# Tuning a nanobody against a phage head closure protein

The target is a phage head closure protein from Latilactobacillus, or possibly one domain of it.

Target sequence: MQKQVRYSPSDFNNVFWFGAFESKVNPNTGVSVSTFSKKEKMHYKAQRKTINQRYALVGTALENTSIIVIRHSKLSDLYQYLKIADKTYKIIDCSIDDSNNYMTYDFLTIKESKGVN

Starting nanobody: QVQLVESGGGLVQPGGSLRLSCAASGFTLSSRLMGWFRQDPGKEREFVAALNQSLGATAYADSVKGRFTISRDNAKNTLYLQMNNPKPEDTAVYYCARARTIDDYILEENYQYWGQGTQVTVSS

This is the structural model for those sequences.
């Protein structure tokens, strides 16, 4: 009977950036453009899981989502977006696993963001 | 620091309406499972409704389905509970809470941050 998930520090060897979309005015045209700004670098472990729902369905789509795992961070409370390499993702759920006596982990369910047109 | 502050409680007549608010600070509520619970004096706290907006997930206790609506305003980082057609049995202290996970949304034990509560009294 396995009740807790334990990761080694070396499992967190991939990099992403927490960040946000910011409006910047092009000085030549005066047009505002929404651009992703990288803010905080984090290490993560990739993990794929289907999230089972006990809610009444409200048209929620879980296809094309991924789960990444990080050590618990206050940054998960502050950001709605992250970037991995050249792709931007929206954080659609943040769940906490504190069943391990020694470590607390955040499970971030993410979906590639199409951005703002 | 995570904080939740409820407001909007009070006296309401049966068949009327009331909207409760929960102002959240220290986190963005849209990607977290948020819930409303209620407690009668001398009874256990019971589940009312839950929402994770980014996931598009909602759930309601059977006793309030069709009458109560959970929603949010992202600009104000505020969660709402719209109470339509309240009944005397809806009289309780109502609490806003943030969950650890989406899997156990009914269980009080899955919620780690709580507001102070706001009293709703439906006249009998």
């Amino acid at each position: 009977m396995q009740k807790q998930v334990r990761y080694s520090p070396s499992d967190f060897n991939n990099v992403f950036w927490f960040g946000a979309f910011e409006s910047k005015v092009n000085p030549n045209t005066g047009v505002s453009v929404s651009t992703f700004s990288k803010k905080e670098k984090m290490h993560y472990k990739a993990q794929r899981k289907t999230i089972n729902q006990r809610y009444a369905l409200v048209g929620t789509a879980l296809e094309n989502t991924s789960i990444i795992v990080i050590r618990h961070s206050k940054l998960s409370d502050l950001y709605q977006y992250l970037k991995i390499a050249d792709k931007t993702y929206k954080i659609i759920d943040c769940s906490i696993d504190d069943s391990n006596n020694y470590m607390t982990y955040d499970f971030l369910t993410i979906k590639e963001s199409k951005g703002v047109n | 620091q995570v904080q939740l502050v409820e407001s909007g409680g009070g006296l309401v007549q049966p068949g009327g309406s009331l909207r409760l608010s929960c102002a959240a600070s220290g986190f963005t509520l849209s990607s977290r499972l948020m819930g409303w619970f209620r407690q009668d004096p001398g009874k256990e706290r019971e589940f009312v409704a839950a929402l994770n907006q980014s996931l598009g997930a909602t759930a309601y206790a059977d006793s309030v389905k069709g009458r109560f609506t959970i929603s949010r305003d992202n600009a104000k980082n505020t969660l709402y509970l719209q109470m339509n057609n309240p009944k005397p049995e809806d009289t309780a202290v109502y609490y806003c809470a943030r969950a650890r996970t989406i899997d156990d949304y009914i269980l009080e034990e899955n919620y780690q941050y709580w507001g102070q509560g706001t009293q709703v009294t439906v006249s009998s």

The site centres on a target strand running from K90 to I96. Around it lie helical residues S76, D77 and L78, and loop residues A61, L62, Y79, Q80 and D98. Numbering runs sequentially along each chain, without an antibody scheme. All structures and effects here are computed predictions, and real binding may differ.

At the start, the nanobody's CDR1 makes backbone hydrogen bonds from T28 to target D77 and from S31 to target C94. Binder R32 and R98 both form salt bridges with that same D77. In CDR2, N52 hydrogen-bonds to target D93 and L55 rests against target L62. In CDR3, R100 pairs its backbone with target I96 and its charge with target D98.

## R98F and D103Y

The predicted grip of this variant on the target loosens sharply. Binder R98 had a salt bridge to target D77, while binder D103 only grazed target R54. The variant cannot be placed reliably, so its contacts are unknown. Phenylalanine cannot replace the charge pair, a plausible cause, though the tyrosine may contribute. The starting design stays.

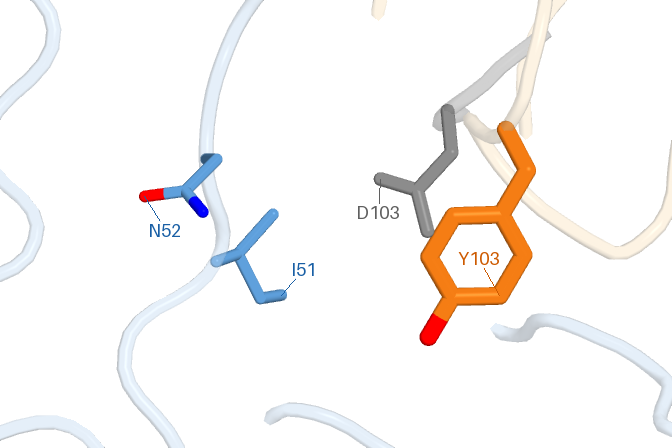
D103Y near target I51 and N52, with the variant laid onto the earlier pose, the old side chain gray, the new one orange and target residues blue. Dashes in these pictures mark polar contacts in a single prediction; the text goes by what most predictions agree on, which may be fewer bonds.

## F27W and L33M

Modelled with the target, this variant is seemingly a weaker binder. In CDR1, F27 lay against target D77, and L33 just reached target D93. Again there is no trustworthy pose. The larger indole might crowd the helix, but no new contacts are available to check that, and both edits are dropped.

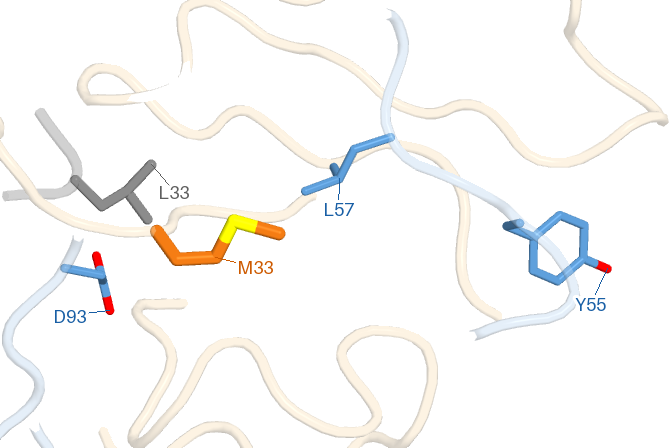
L33M with target Y55, L57 and D93.

## N52H and L107Y

For this variant, the interface is predicted to bind better. Binder H52 keeps the asparagine's hydrogen bond to target D93 and also packs against that residue. Position 107 in CDR3 has no lasting contact before or after, and binder I102 loses its contact with target Y55.

A ring that adds surface while still satisfying the aspartate is the likelier source of the gain, although the edits are not separated. Both carry forward in the best design so far.

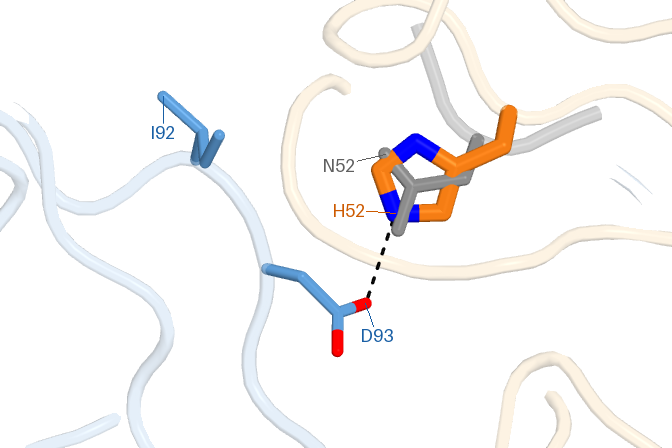
N52H beside target I92 and D93.

## S31T and S54N

In the computational screen, this pair is predicted to strengthen binding. Binder T31 retains the backbone bond to target C94 and leans on target I91, where the serine had most recently leaned on target D93. Binder N54 still contacts target I92 and adds hydrogen bonds to the backbone of target I91 and I92. Binder T28 also regains its backbone bond to target D77.

The longer amide plausibly reaches main-chain groups that serine could not. Both edits are kept.

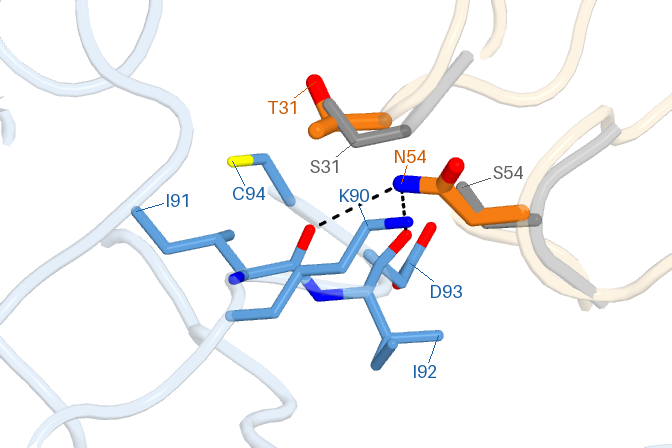
S31T and S54N along target K90 to C94.

## T31V and L55F

The modelled grip loosens greatly with these edits. Binder V31 keeps the backbone bond to target C94 but comes away from target I91. Binder F55 holds on to target L62 and I92 while exchanging target V58 for D93. Elsewhere, the bonds from binder T28 to target D77 and from binder N54 to target I91 disappear, as does binder D103's contact with target R54.

Such scattered losses suggest a shifted fit, perhaps from the bulky ring. Neither edit is kept.

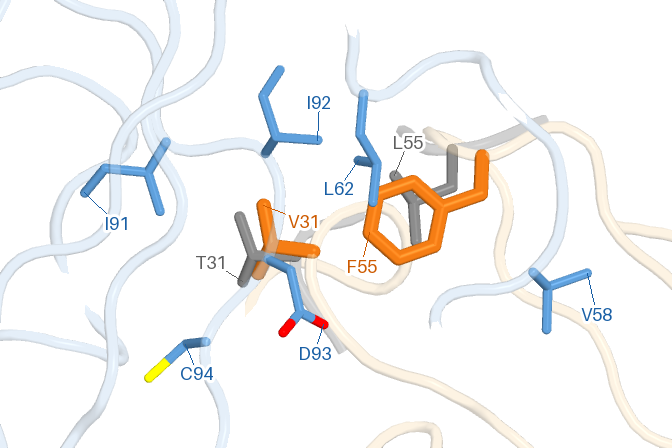
L55F and T31V with target V58, L62 and I91 to C94.

## G26R and L55I

In the modelled complex, this variant appears to be a weaker binder. Binder R26 only skims target D77 and L78, as the glycine did, and forms no salt bridge. Binder I55 keeps target V58 and I92 but trades L62 for A61, and binder D103 leaves target R54. Leucine's shape may suit this hydrophobic patch better, though losing a flexible glycine could also matter. The best design so far stands.

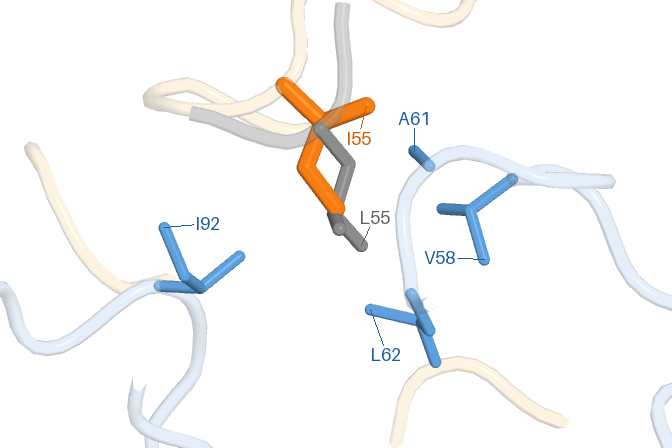
L55I among target V58, A61, L62 and I92.

## S30A and R100H

This variant's interface is expected to bind worse. Alanine removes the hydrogen bond from binder S30 to target Q80. Binder H100 preserves the backbone bond to target I96, but loses the arginine's packing against target I96 and D98 and its salt bridge to the latter. Histidine is shorter and mostly uncharged, so it is probably a poor substitute. Either loss could matter, and both edits are discarded.

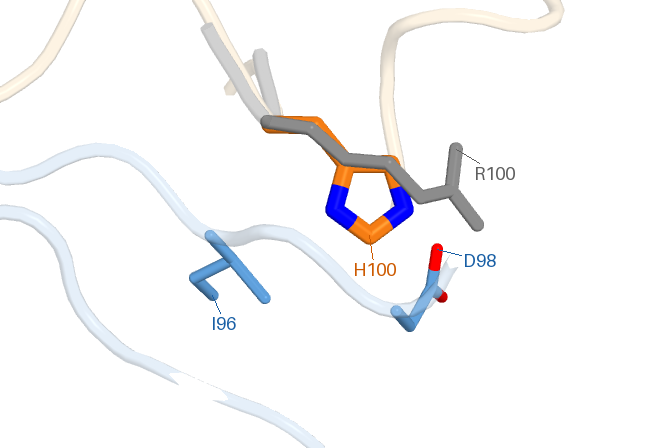
R100H with target I96 and D98.

## T31I and L33Y

The calculation predicts that this pair weakens binding. Binder I31 keeps the threonine's contacts and adds target I92, while Y33 loses the leucine's faint contact with target L57. In CDR2, L55 lifts off target V58 and I92, and A57 off target L57. Since position 31 stays seated, the tyrosine may be disturbing the neighbouring loop. Neither edit carries forward.

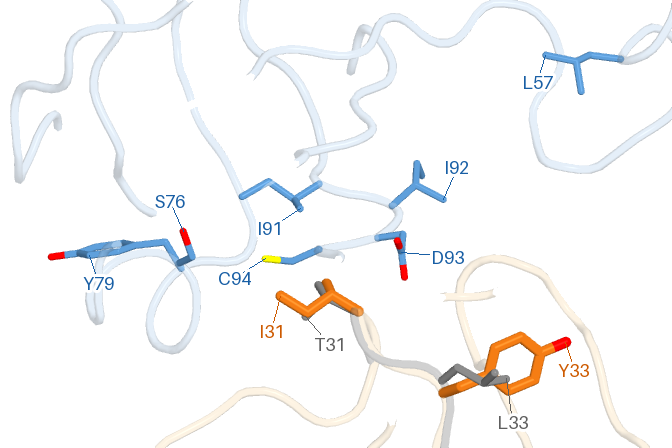
T31I and L33Y with target L57, S76, Y79 and I91 to C94.

## T28I and A57F

The predicted grip of this variant tightens. Binder I28 retains the backbone bond to target D77 and extends its packing from target Q80 to L78 and Y79 as well. Binder R32 gains a hydrogen bond to the backbone of target S76. Meanwhile, binder F57 lacks the alanine's contact with target L57, and binder L55, D103 and Y105 lose target V58, R54 and L57, respectively.

The gain probably comes from the larger nonpolar side chain at 28 covering the junction of helix and loop. Both edits join the best design so far.

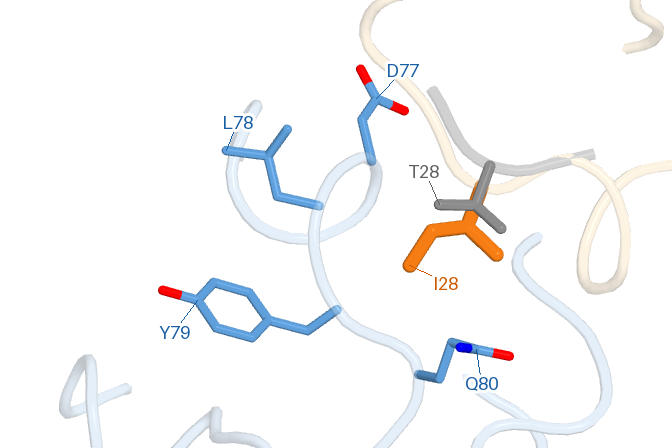
T28I against target D77, L78, Y79 and Q80.

## T31I and Q112N

Modelled on the target, this variant seems no different as a binder. Binder I31 adds target I92 to the existing contacts with I91 and C94, and position 112 in CDR3 only brushes target I96 with either amide. The extra nonpolar contact apparently buys little, and neither edit is adopted.

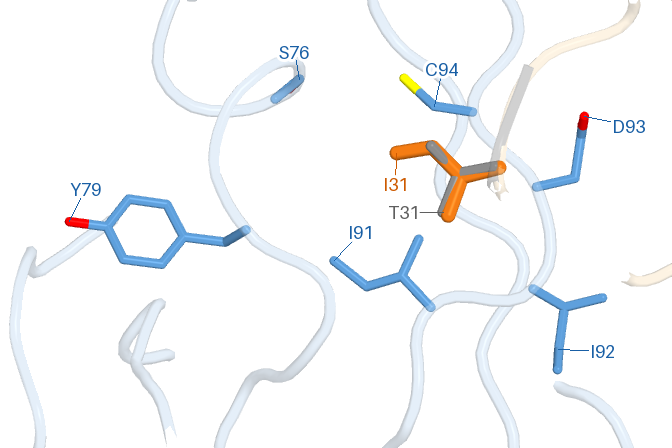
T31I with target S76, Y79 and I91 to C94.

## T31I and Q53A

For this variant, the computed interface binds about as before. Binder I31 reproduces the threonine's packing against target I91 and backbone bond to target C94. Binder position 53 has no persistent partner as glutamine or alanine. Unchanged contacts fit the unchanged outcome, and the best design so far remains.

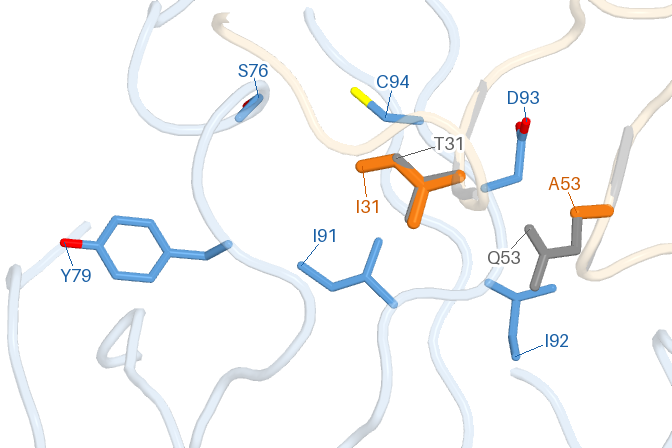
T31I and Q53A with target S76, Y79 and I91 to C94.

## T31I and D104G

These edits are predicted to leave binding essentially unchanged. Position 31 keeps its contacts, and binder 104 makes no steady ones either way. Binder F57, I102 and D103 pick up target V58, Y55 and R54, respectively, while binder T101 leaves target S95. These exchanges seem either to cancel or to count for little, and the edits are set aside.

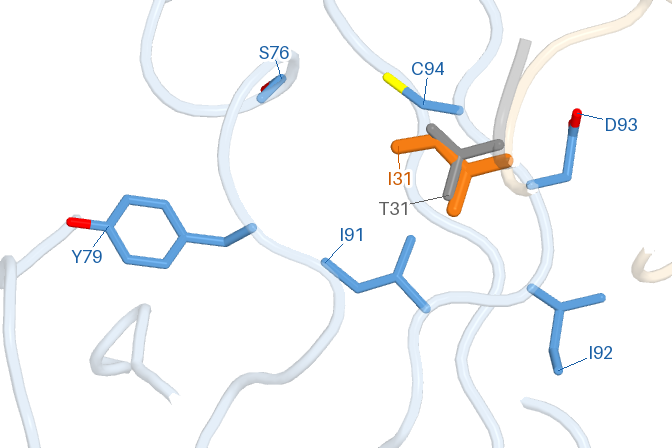
T31I beside target I91 to C94, with S76 and Y79.

## T31I and I106E

The modelled grip neither tightens nor loosens appreciably. Binder I31 again reaches target I92 while retaining I91 and C94. Binder position 106 has no stable target contact with either residue, which may be why it accepts a charge. The best design so far is unchanged.

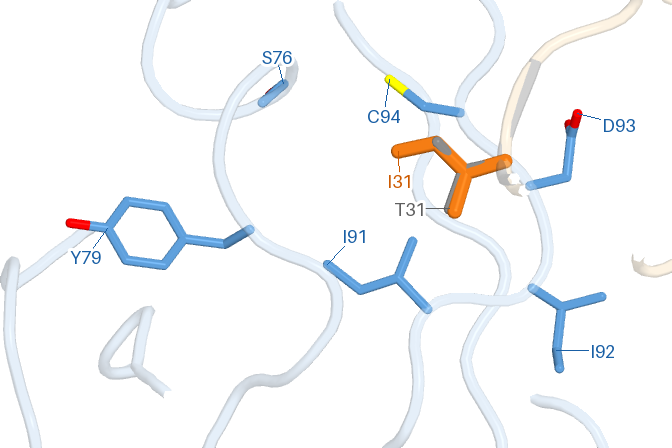
T31I and target residues S76, Y79 and I91 to C94.

## E108A and Q112N

In the predicted complex, this variant looks much the same as a binder. Binder E108 has no regular partner on the target, nor does the alanine. Binder N112 grazes target D98 as well as I96, presumably too lightly to matter. Neither edit is retained.

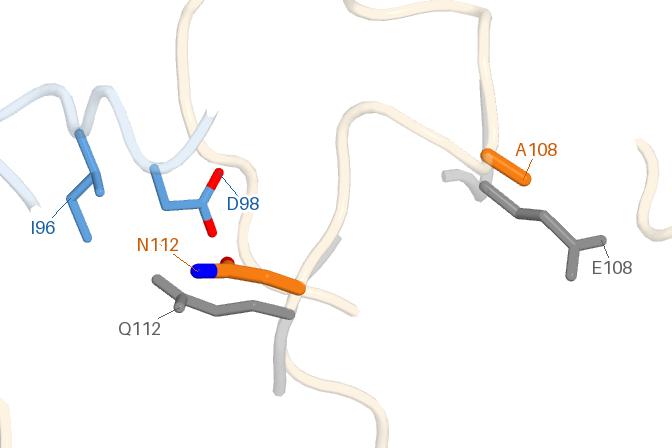
Q112N and E108A with target I96 and D98.

## F27V and S30F

This variant's interface is predicted to bind far worse. Binder V27 still meets target D77, and F30 presses on target Q80, which the serine only brushes in the best design so far. Binder R32 gains contact with target I96 but loses its bond to the backbone of target S76.

Shrinking one side chain and enlarging another may reshape CDR1, but the contacts hardly explain so large a drop. Both edits are rejected.

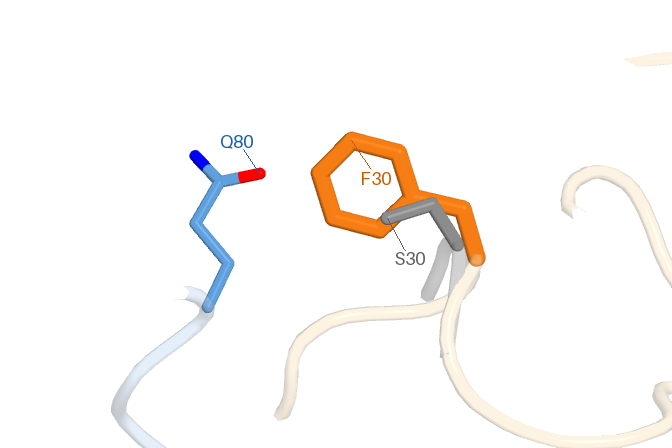
S30F beside target Q80.

## D103E and Q112N

The screen predicts about the same binding for this pair. Neither acid at binder 103 holds a target contact here, and binder N112 stays at the fringe of target I96. Binder T101 loses target S95 without evident cost. The best design so far stands.

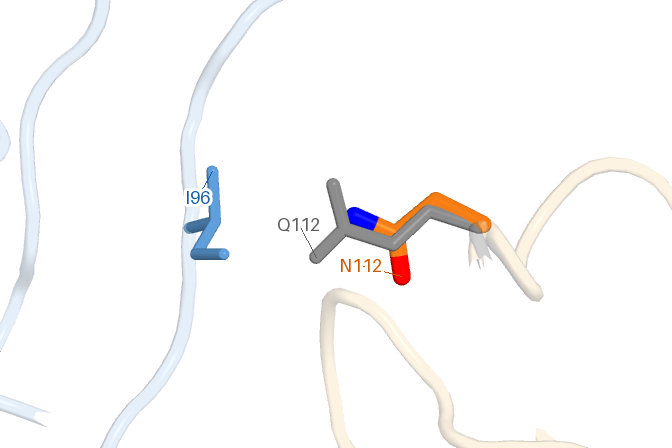
Q112N near target I96, with the old binder laid onto the new pose.

## T31I and D103E

The expected grip of this variant stays about level. Binder I31 adds target I92, and E103 now lies against target Q53 and R54, forming a salt bridge with the arginine. Binder L55 swaps target L62 for V58 and D93, binder F57 gains target L57, and binder T101 loses target S95.

The new charge pair may barely repay the cost of shedding water, or the losses may offset it. The edits are not kept.

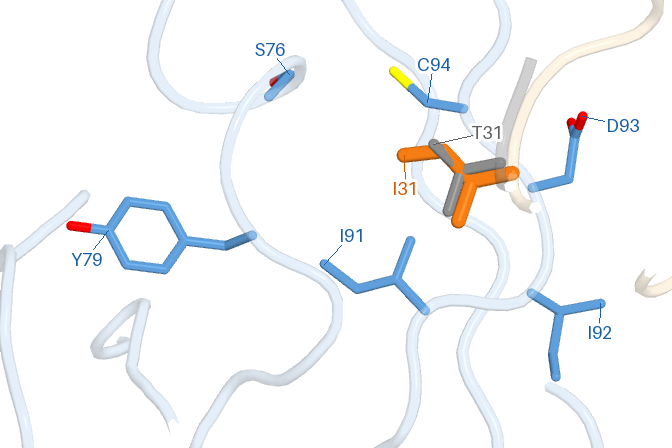
T31I shown with target S76, Y79 and I91 to C94.

## I28L and H52M

Modelled in complex, this variant is seemingly a much weaker binder. Binder L28 keeps all the isoleucine's partners. Binder M52 still touches target D93 but loses the hydrogen bond, and binder R100 stops packing against target D98. Covering a carboxylate without offering it a donor is the likeliest penalty, though the altered branching at 28 cannot be excluded. Neither edit is kept.

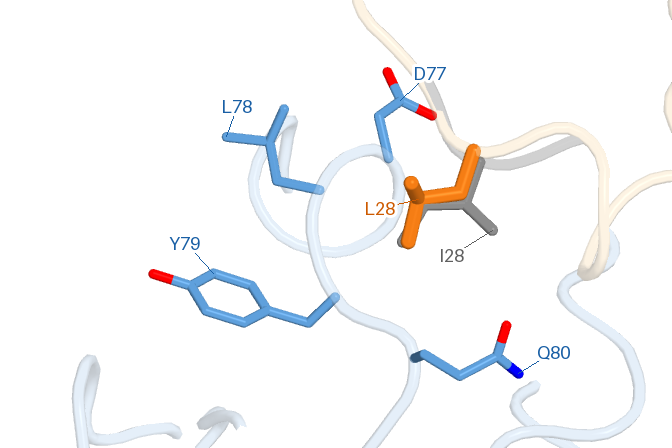
I28L against target D77, L78, Y79 and Q80.

## T28I, S31T, N52H, S54N, A57F and L107Y together

The best design overall carries these six edits. It is predicted to bind far better than the start, with a confidently modelled interface.

Final sequence: QVQLVESGGGLVQPGGSLRLSCAASGFILSTRLMGWFRQDPGKEREFVAALHQNLGFTAYADSVKGRFTISRDNAKNTLYLQMNNPKPEDTAVYYCARARTIDDYIYEENYQYWGQGTQVTVSS

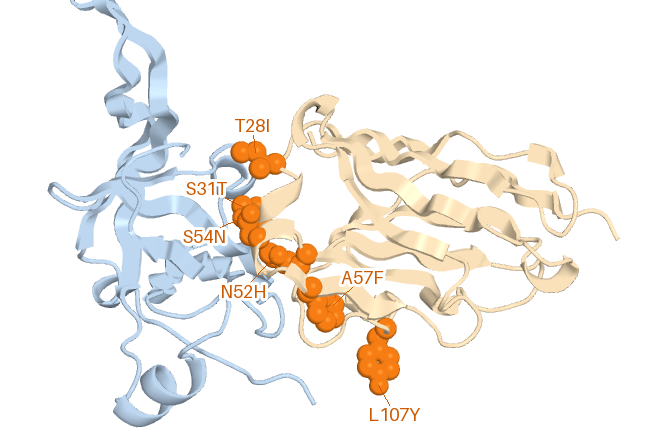
The whole final complex, with the target pale blue, the binder pale orange and side chains that differ from the start as orange spheres.

The predictions favor a binder that combines backbone hydrogen bonds with partners for the target's aspartates. Binder 28, 31 and 100 pair their backbones with target D77, C94 and I96. Binder R32 and R98 meet the charge of target D77, binder R100 that of target D98, and binder H52 hydrogen-bonds to target D93. An amide at binder 54 reaches the strand's backbone.

Around these, the favored binder side chains are phenylalanine at 27, isoleucine at 28, a small polar residue at 30 and leucine at 55. Position 31 appears to accept threonine or isoleucine. Binder 53, 104, 106, 108 and 112 seem tolerant, and F57 and Y107 may simply be passengers.

Because the edits came in pairs, individual contributions remain inferences. With that caution, the predictions favor keeping the arginines and the donor at binder 52, and avoiding new aromatic bulk at binder 30, 33 and 55.